Tuning a nanobody against a DUF3343 protein

The target is a DUF3343 domain-containing protein from Actinomycetota: MNESNCYVILFDSTHQALSGEKALKEGGIKHAVINTPREFSVDCGISLRVEPHLKDDAVSALDAGGVMHAGVEPYRSRWK

The starting binder is a 120-residue nanobody: QVQLQESGGGLVQAGGSLRLSCAASGSDQIARGMGWYRQAPGKQRELVAHSYDSGSTNYADSVKGRFTISRDNAKNTVYLQMNSLKPEDTAVYYCNALFRLPSGRLQNYWGQGTQVTVSS

Predicted starting complex, target first:
Amino acid sequence: MNESNCYVILFDSTHQALSGEKALKEGGIKHAVINTPREFSVDCGISLRVEPHLKDDAVSALDAGGVMHAGVEPYRSRWK
Amino acid sequence: QVQLQESGGGLVQAGGSLRLSCAASGSDQIARGMGWYRQAPGKQRELVAHSYDSGSTNYADSVKGRFTISRDNAKNTVYLQMNSLKPEDTAVYYCNALFRLPSGRLQNYWGQGTQVTVSS
Repeated sequence: MNESNCYVILFDSTHQALSGEKALKEGGIKHAVINTPREFSVDCGISLRVEPHLKDDAVSALDAGGVMHAGVEPYRSRWK
Repeated sequence: QVQLQESGGGLVQAGGSLRLSCAASGSDQIARGMGWYRQAPGKQRELVAHSYDSGSTNYADSVKGRFTISRDNAKNTVYLQMNSLKPEDTAVYYCNALFRLPSGRLQNYWGQGTQVTVSS
């Protein structure tokens, strides 16, 4: 029931991940750069984490910047 | 209500130039980002160029050195100077603007598109 507390934005390359971070910074969206959780099968080991209420704004910022990504997945972060 | 008005598209011969303009109206806020996308028949929409409020820019590899994006923040207007045009640049070009709404949410706005056709 309380299995997720964030969203993870996944990428297929480091270039995409760096572009994504830039888009979130420019959009004023709080985020964290994390190692991609092992449960996701993607080529890039860098992902972005956002709080649930920021998920839609994060997607809007990525779309505006033309940033390709491999998915936006619910996730349970152990970091408080 | 934010609205985007594109202009400058048309038919041009290969090697020629066009300048696209897109003005955003309906907001007192400066857009957080403005940019240009294109979609050719049978292909997915792709980024061409994007400019953030900060002055940072991004370009698709296929247009680097030929296209230049610029902004006039006082007018909430973005321009795309397209030089050395090739037939593969033929597409509908869409303007995009990202605004922070009074609610605090981010919202993308899209223009209706303007056709650019580059003939041999």

Numbering runs sequentially along each chain, without an antibody scheme. All structures and binding effects here are computed, and confirming them would take experiments.

The nanobody sits across two helical stretches of the target, Lys22 to Gly27 and Asp56 to Gly65, and the loop residues just after them. Its CDR2 loop faces the target's Lys22 and Glu26. CDR3 reaches from the target's Gly27 and Ile29 over to Asp56, Asp57, Ser60 and Ala64, while framework Tyr37 hydrogen bonds to the target backbone around Ala64. Each variant modifies the best design so far and is compared with it.

The first variant, Ala31Pro in CDR1, leaves computed binding about the same. Neither alanine nor proline keeps a steady contact with the target, so the interface has little to gain or lose. Ala31 stays.

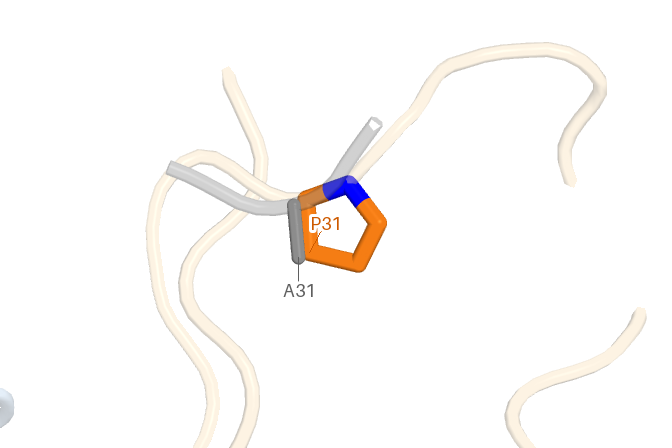
Ala31Pro, with no target residue near enough to draw; close-ups show old side chains in gray, new ones in orange and target residues in blue. Throughout, dashed lines are the polar contacts of just the one model drawn; some don't hold up in repeat predictions, and the text doesn't count them.

With Tyr52Phe in CDR2, computed binding drops sharply. The tyrosine rests against the target's Lys22 and Glu26, whereas the phenylalanine variant has no reliable placement on the target. Only a hydroxyl is removed, and it has no identified hydrogen bond, but a wholly nonpolar ring may suit these charged neighbors poorly.

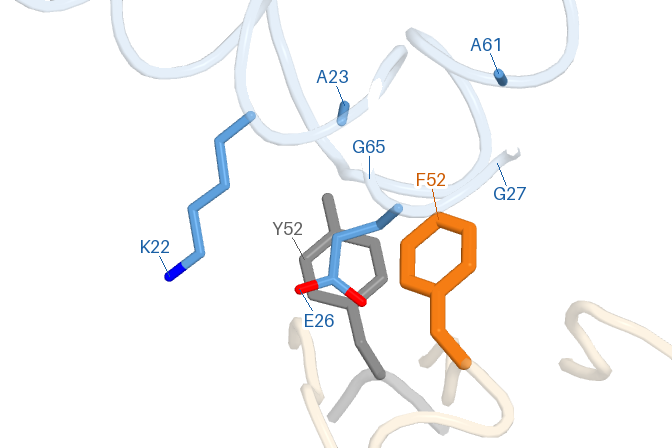
Tyr52Phe among target residues including Lys22 and Glu26.

Leu98Ala in CDR3 sends computed binding far down. Leucine covers the target's Ser60 and Ala64, and with alanine the complex becomes uncertain. Such small target residues probably need the binder to supply the bulk that fills the space between the chains.

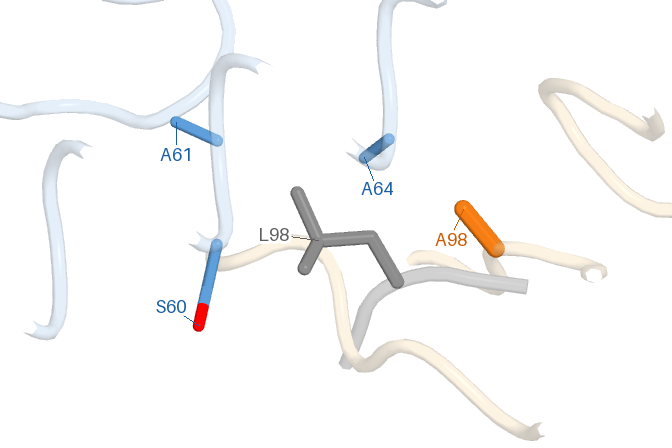
Leu98Ala beside the target's Ser60, Ala61 and Ala64.

Computed binding also falls steeply with Ser56Lys in CDR2. The serine hydrogen bonds to the target's Lys22, and no dependable pose emerges once it is replaced. Repulsion between two neighboring lysines is a plausible cause.

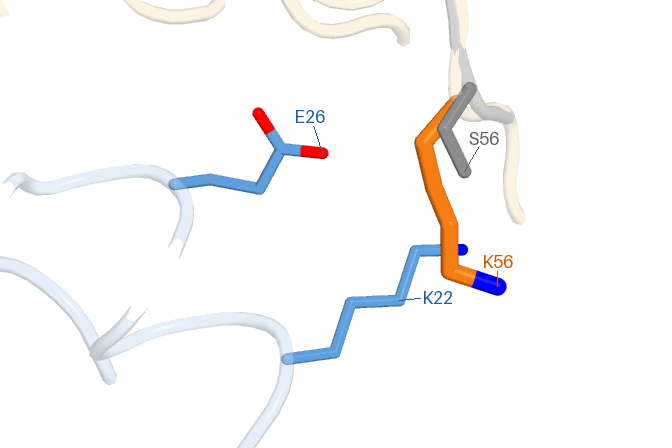
Ser56Lys, overlaid on the earlier pose, near the target's Lys22 and Glu26.

Gly33Val in CDR1 brings a large fall in computed binding and leaves the docking unclear. The glycine has no lasting target contact, so lost contacts cannot explain this. A branched side chain may crowd its neighbors or distort the loop.

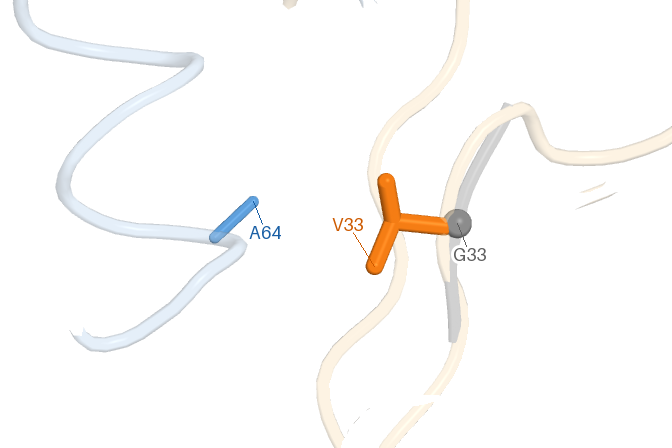
Gly33Val, overlaid on the earlier pose, near the target's Ala64.

The next variant pairs Tyr52Arg with Leu98Phe, and computed binding goes down heavily. The original side chains touch both target helices, one at Lys22 and Glu26 and the other at Ser60 and Ala64. With no trustworthy pose and two changes at once, neither can be singled out.

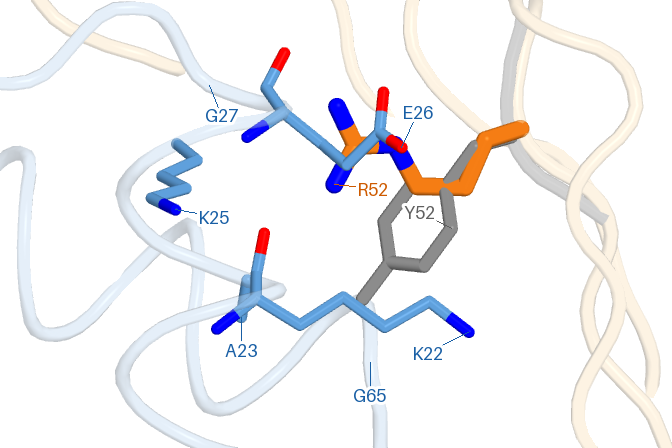
Tyr52Arg from the paired variant, overlaid on the earlier pose, near the target's Lys22 and Glu26.

Arg32Lys in CDR1 raises computed binding. The arginine only grazes the target's Glu26, Gly27 and Gly28, and the lysine, still positively charged, grazes just Glu26. These faint contacts do not account for the gain. The variant becomes the best design so far, and Lys32 is carried forward.

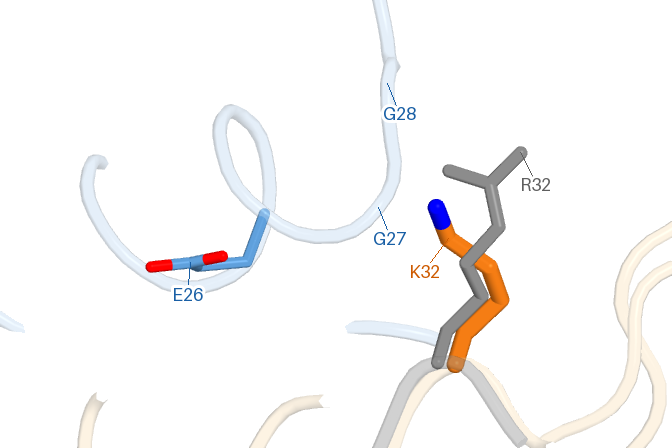
Arg32Lys beside the target's Glu26, Gly27 and Gly28.

Tyr52Arg, now without a change at position 98, lowers computed binding greatly. The tyrosine's packing against the target's Lys22 and Glu26 gives way to an unsettled complex. Arginine could in principle pair with Glu26, but it lacks the broad, rigid ring and brings positive charge near Lys22.

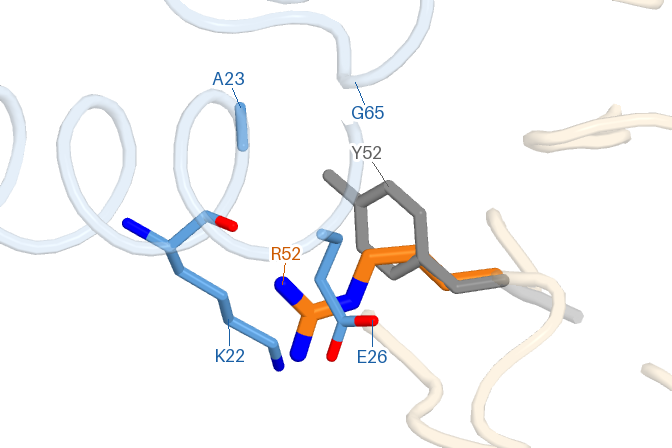
Tyr52Arg, overlaid on the earlier pose, near the target's Lys22, Ala23, Glu26 and Gly65.

For Asn58Pro in CDR2, computed binding is far lower, with no convincing pose. The asparagine hydrogen bonds to the target's Lys22. Proline cannot offer that side-chain bond and also constrains the backbone, and either effect could matter.

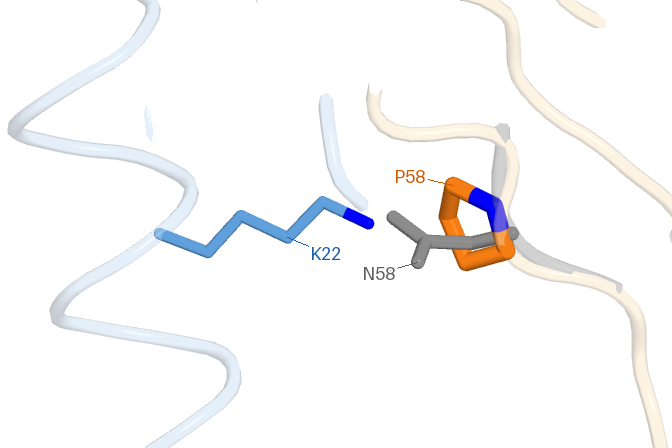
Asn58Pro, overlaid on the earlier pose, beside the target's Lys22.

Together, Ser54Asp in CDR2 and Asn108His in CDR3 cut computed binding sharply. Ser54 hydrogen bonds to the target's Glu26, while Asn108 bonds to the backbone of the target's Ser60 and leans on Ala64. The variant cannot be placed reliably. Aspartate may repel Glu26 and histidine may fit the helix poorly, but their effects are not separated.

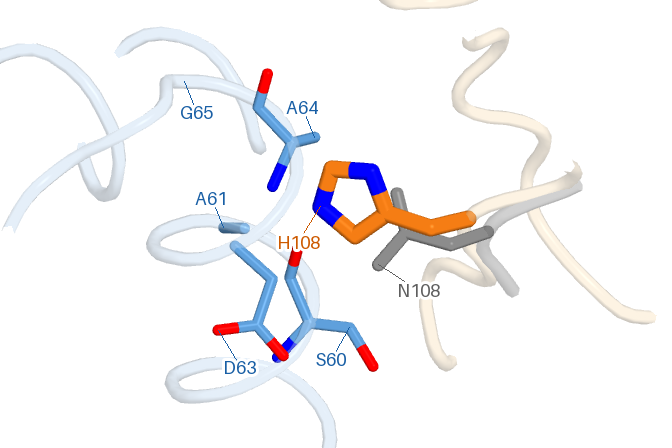
Asn108His from the paired variant, overlaid on the earlier pose, near the target's Ser60 and Ala64.

Computed binding goes up with Tyr52Trp. Where tyrosine touches the target's Lys22 and Glu26, tryptophan lies against Glu26, Gly27, Ala61 and Ala64, spanning both helices. Its larger ring likely covers these small residues better, and like tyrosine, but unlike phenylalanine, it combines an aromatic face with a polar group.

The surroundings shift too. The binder's Lys32 now meets Gly27, and its Asn58 bonds to the Ala64 backbone and touches Gly65, while Tyr37 loses its contacts with the target's Asp63 and Gly66. Trp52 joins Lys32 in the best design so far.

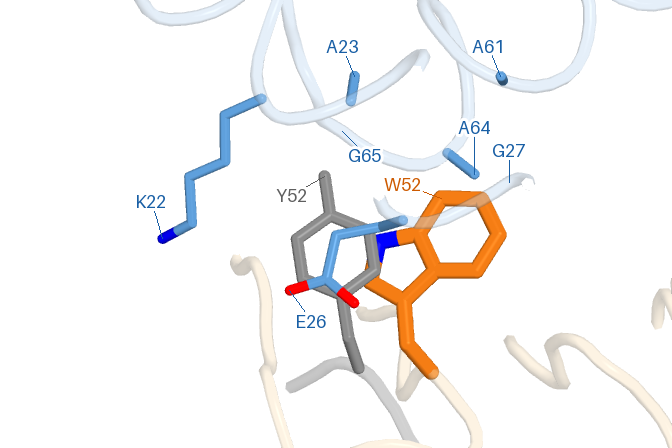
Tyr52Trp among target residues including Glu26, Gly27, Ala61 and Ala64.

Combining Asp53Lys and Ser56Asp in CDR2 increases computed binding. Position 53 goes from no steady contact to brushing the target's Glu26. The binder's Ser56, by now only skimming Lys22 and Glu26, becomes an aspartate that presses against Lys22 and forms a salt bridge with it, despite the like charge of Glu26 nearby. This fits the earlier result for lysine at position 56, though the gain belongs to the pair.

Elsewhere, Tyr37 recovers its hydrogen bonds to the target's Asp63 and Gly66 backbone, and the binder's His50 bonds to the Ala64 backbone again. Lys32 and Trp52 come away from Gly27, and Trp52 from Ala61 too. Both substitutions are kept.

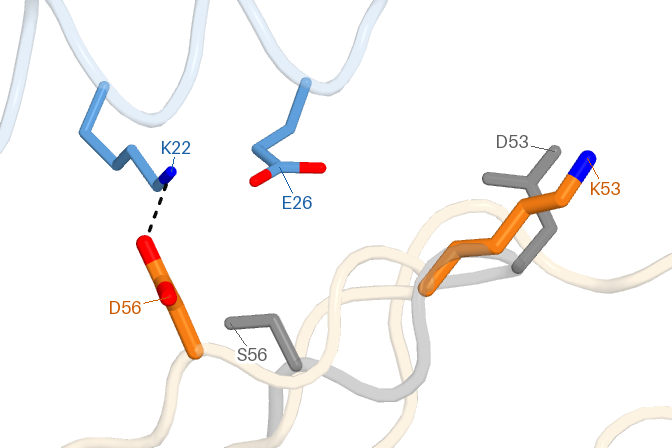
Ser56Asp and Asp53Lys with the target's Lys22 and Glu26.

Ser54Leu with Asp56Pro takes computed binding a long way down, and the pose becomes doubtful. Leucine cannot make the serine's hydrogen bond to the target's Glu26, and proline cannot make the salt bridge to Lys22. Either loss, or a stiffened CDR2, could be responsible.

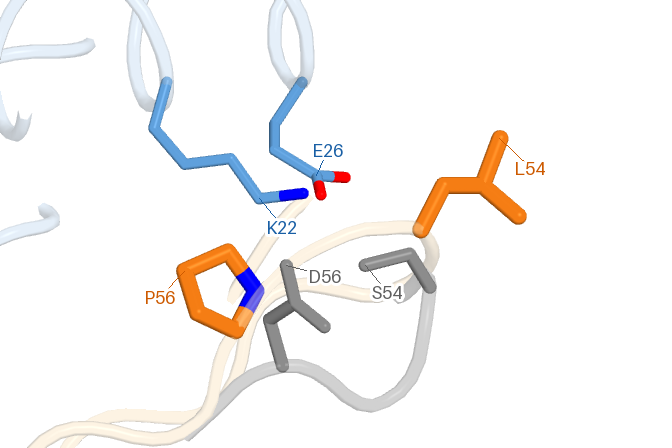
Asp56Pro and Ser54Leu, overlaid on the earlier pose, near the target's Lys22 and Glu26.

The reversal Lys32Arg makes little difference to computed binding. Arginine hydrogen bonds to the backbone of the target's Glu26, a residue that lysine merely brushes, yet shows no net benefit. The earlier advantage of lysine seems to depend on the rest of the design. Lys32 remains.

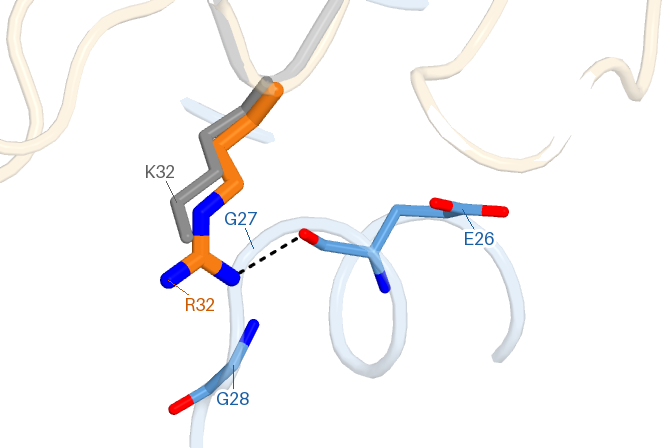
Lys32Arg beside the target's Glu26, Gly27 and Gly28.

When Ser54Ala is joined by Arg105Pro in CDR3, computed binding goes down markedly. The serine's bond to the target's Glu26 disappears, as do the arginine's salt bridges to the target's Asp56 and Asp57. Neither replacement keeps steady contact. Acidic groups on both helices lose their partners, though the cost cannot be divided between the substitutions.

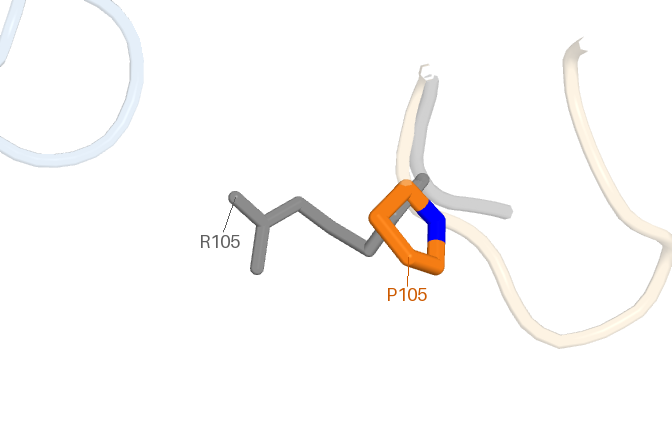
Arg105Pro from the paired variant, with the old binder overlaid on the new pose and no target residue near enough to draw.

Ser54Thr plus Leu98Pro gives much lower computed binding and no credible pose. Threonine retains a hydroxyl that might still reach the target's Glu26, whereas proline gives up the leucine's reach over Ser60, Ala61 and Ala64. Given the Leu98Ala result, proline is the likelier cause, but threonine is not tested alone.

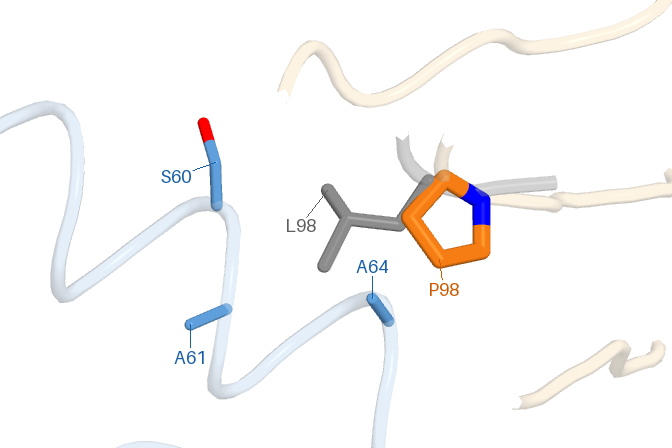
Leu98Pro from the paired variant, beside the target's Ser60, Ala61 and Ala64.

Computed binding plunges when Trp52Phe is paired with Asn108His. In the best design so far, tryptophan sits against the target's Ala23, Glu26 and Gly65, and asparagine against Ser60 and Ala64. The variant's placement is uncertain. Phenylalanine at 52 has already fared badly alone, so this says little about the histidine.

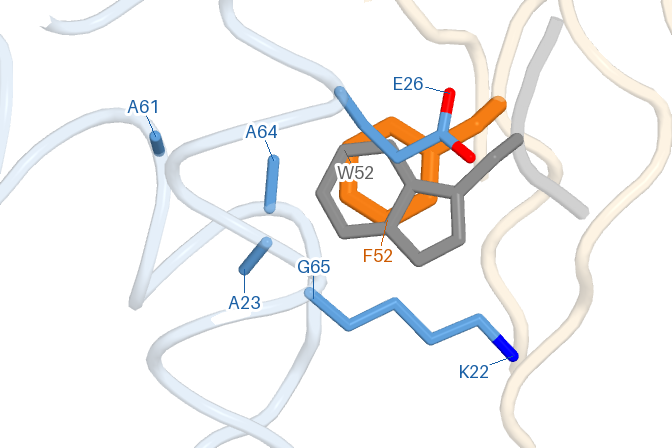
Trp52Phe from the paired variant, among target residues including Ala23, Glu26 and Gly65.

Leu106Glu in CDR3 causes a steep decline in computed binding, with no well-defined complex. The leucine nestles against the target's Gly27, Ile29 and Asp57, and its backbone hydrogen bonds to Asp57. Glutamate would put a negative charge on a partly greasy patch beside an aspartate, probably a poor match on both counts.

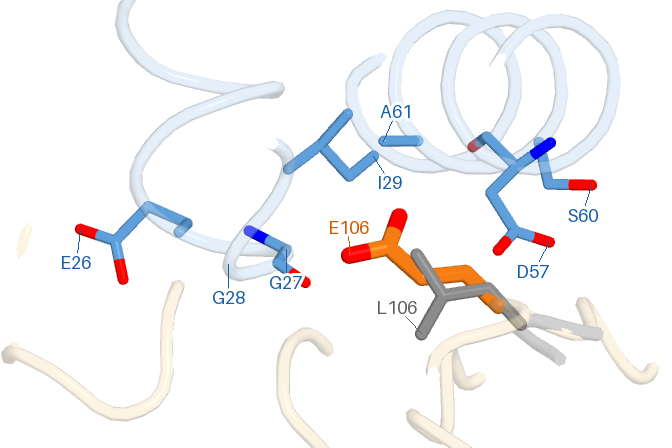
Leu106Glu, overlaid on the earlier pose, among target residues including Gly27, Ile29 and Asp57.

With Lys53Gly, computed binding holds roughly steady. Both residues only skim the target's Glu26, and the binder's Ser54 gains a backbone hydrogen bond to it. The lysine side chain thus looks dispensable, suggesting that the earlier paired gain came from aspartate at 56, from removing aspartate at 53, or both. Lys53 is retained.

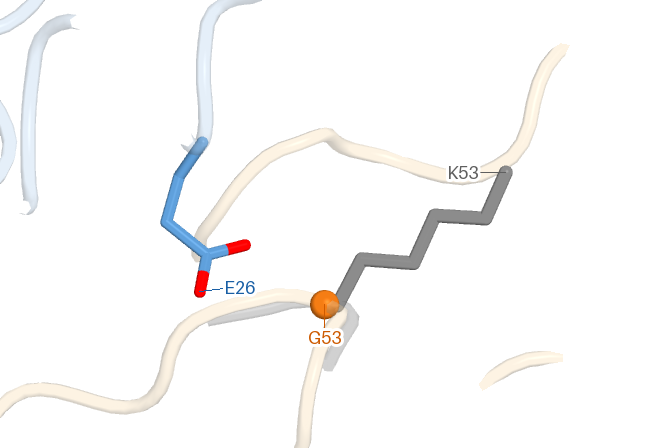
Lys53Gly beside the target's Glu26.

The best design overall carries Arg32Lys, Tyr52Trp, Asp53Lys and Ser56Asp. Its computed binding is far above that of the start, and its interface is predicted with confidence.

Its sequence is: QVQLQESGGGLVQAGGSLRLSCAASGSDQIAKGMGWYRQAPGKQRELVAHSWKSGDTNYADSVKGRFTISRDNAKNTVYLQMNSLKPEDTAVYYCNALFRLPSGRLQNYWGQGTQVTVSS

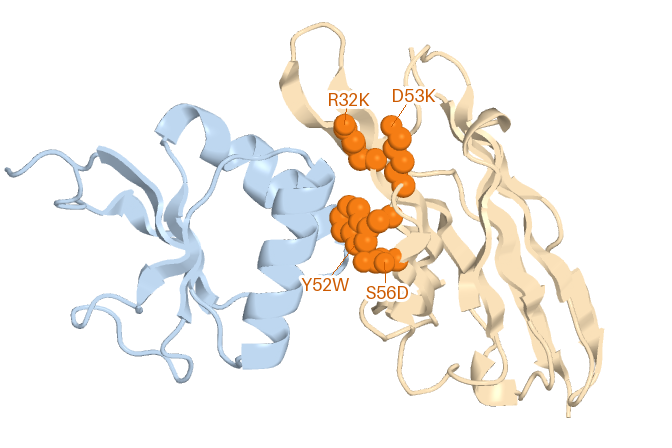
The final complex, with the target in pale blue, the binder in pale orange and side chains that differ from the start as orange spheres.

The predictions favor a binder that covers this target's small helix residues and complements the charges around them. That means a large aromatic at binder position 52, with tryptophan the best of those tried, and leucines at 98, over the target's Ser60, Ala61 and Ala64, and at 106, against Gly27 and Ile29. Aspartate at binder position 56 suits the target's Lys22. Serine at 54 partners Glu26, arginine at 105 partners the target's Asp56 and Asp57, and asparagine at 108 bonds to the Ser60 backbone, although these three are only changed in pairs. The binder's Tyr37, His50 and Arg100 add hydrogen bonds to the target backbone but are never varied.

Binder positions 31, 32 and 53 appear more forgiving. The predictions argue against phenylalanine or arginine at 52, lysine at 56, alanine at 98, glutamate at 106, valine in place of Gly33, and proline at positions that contact the target.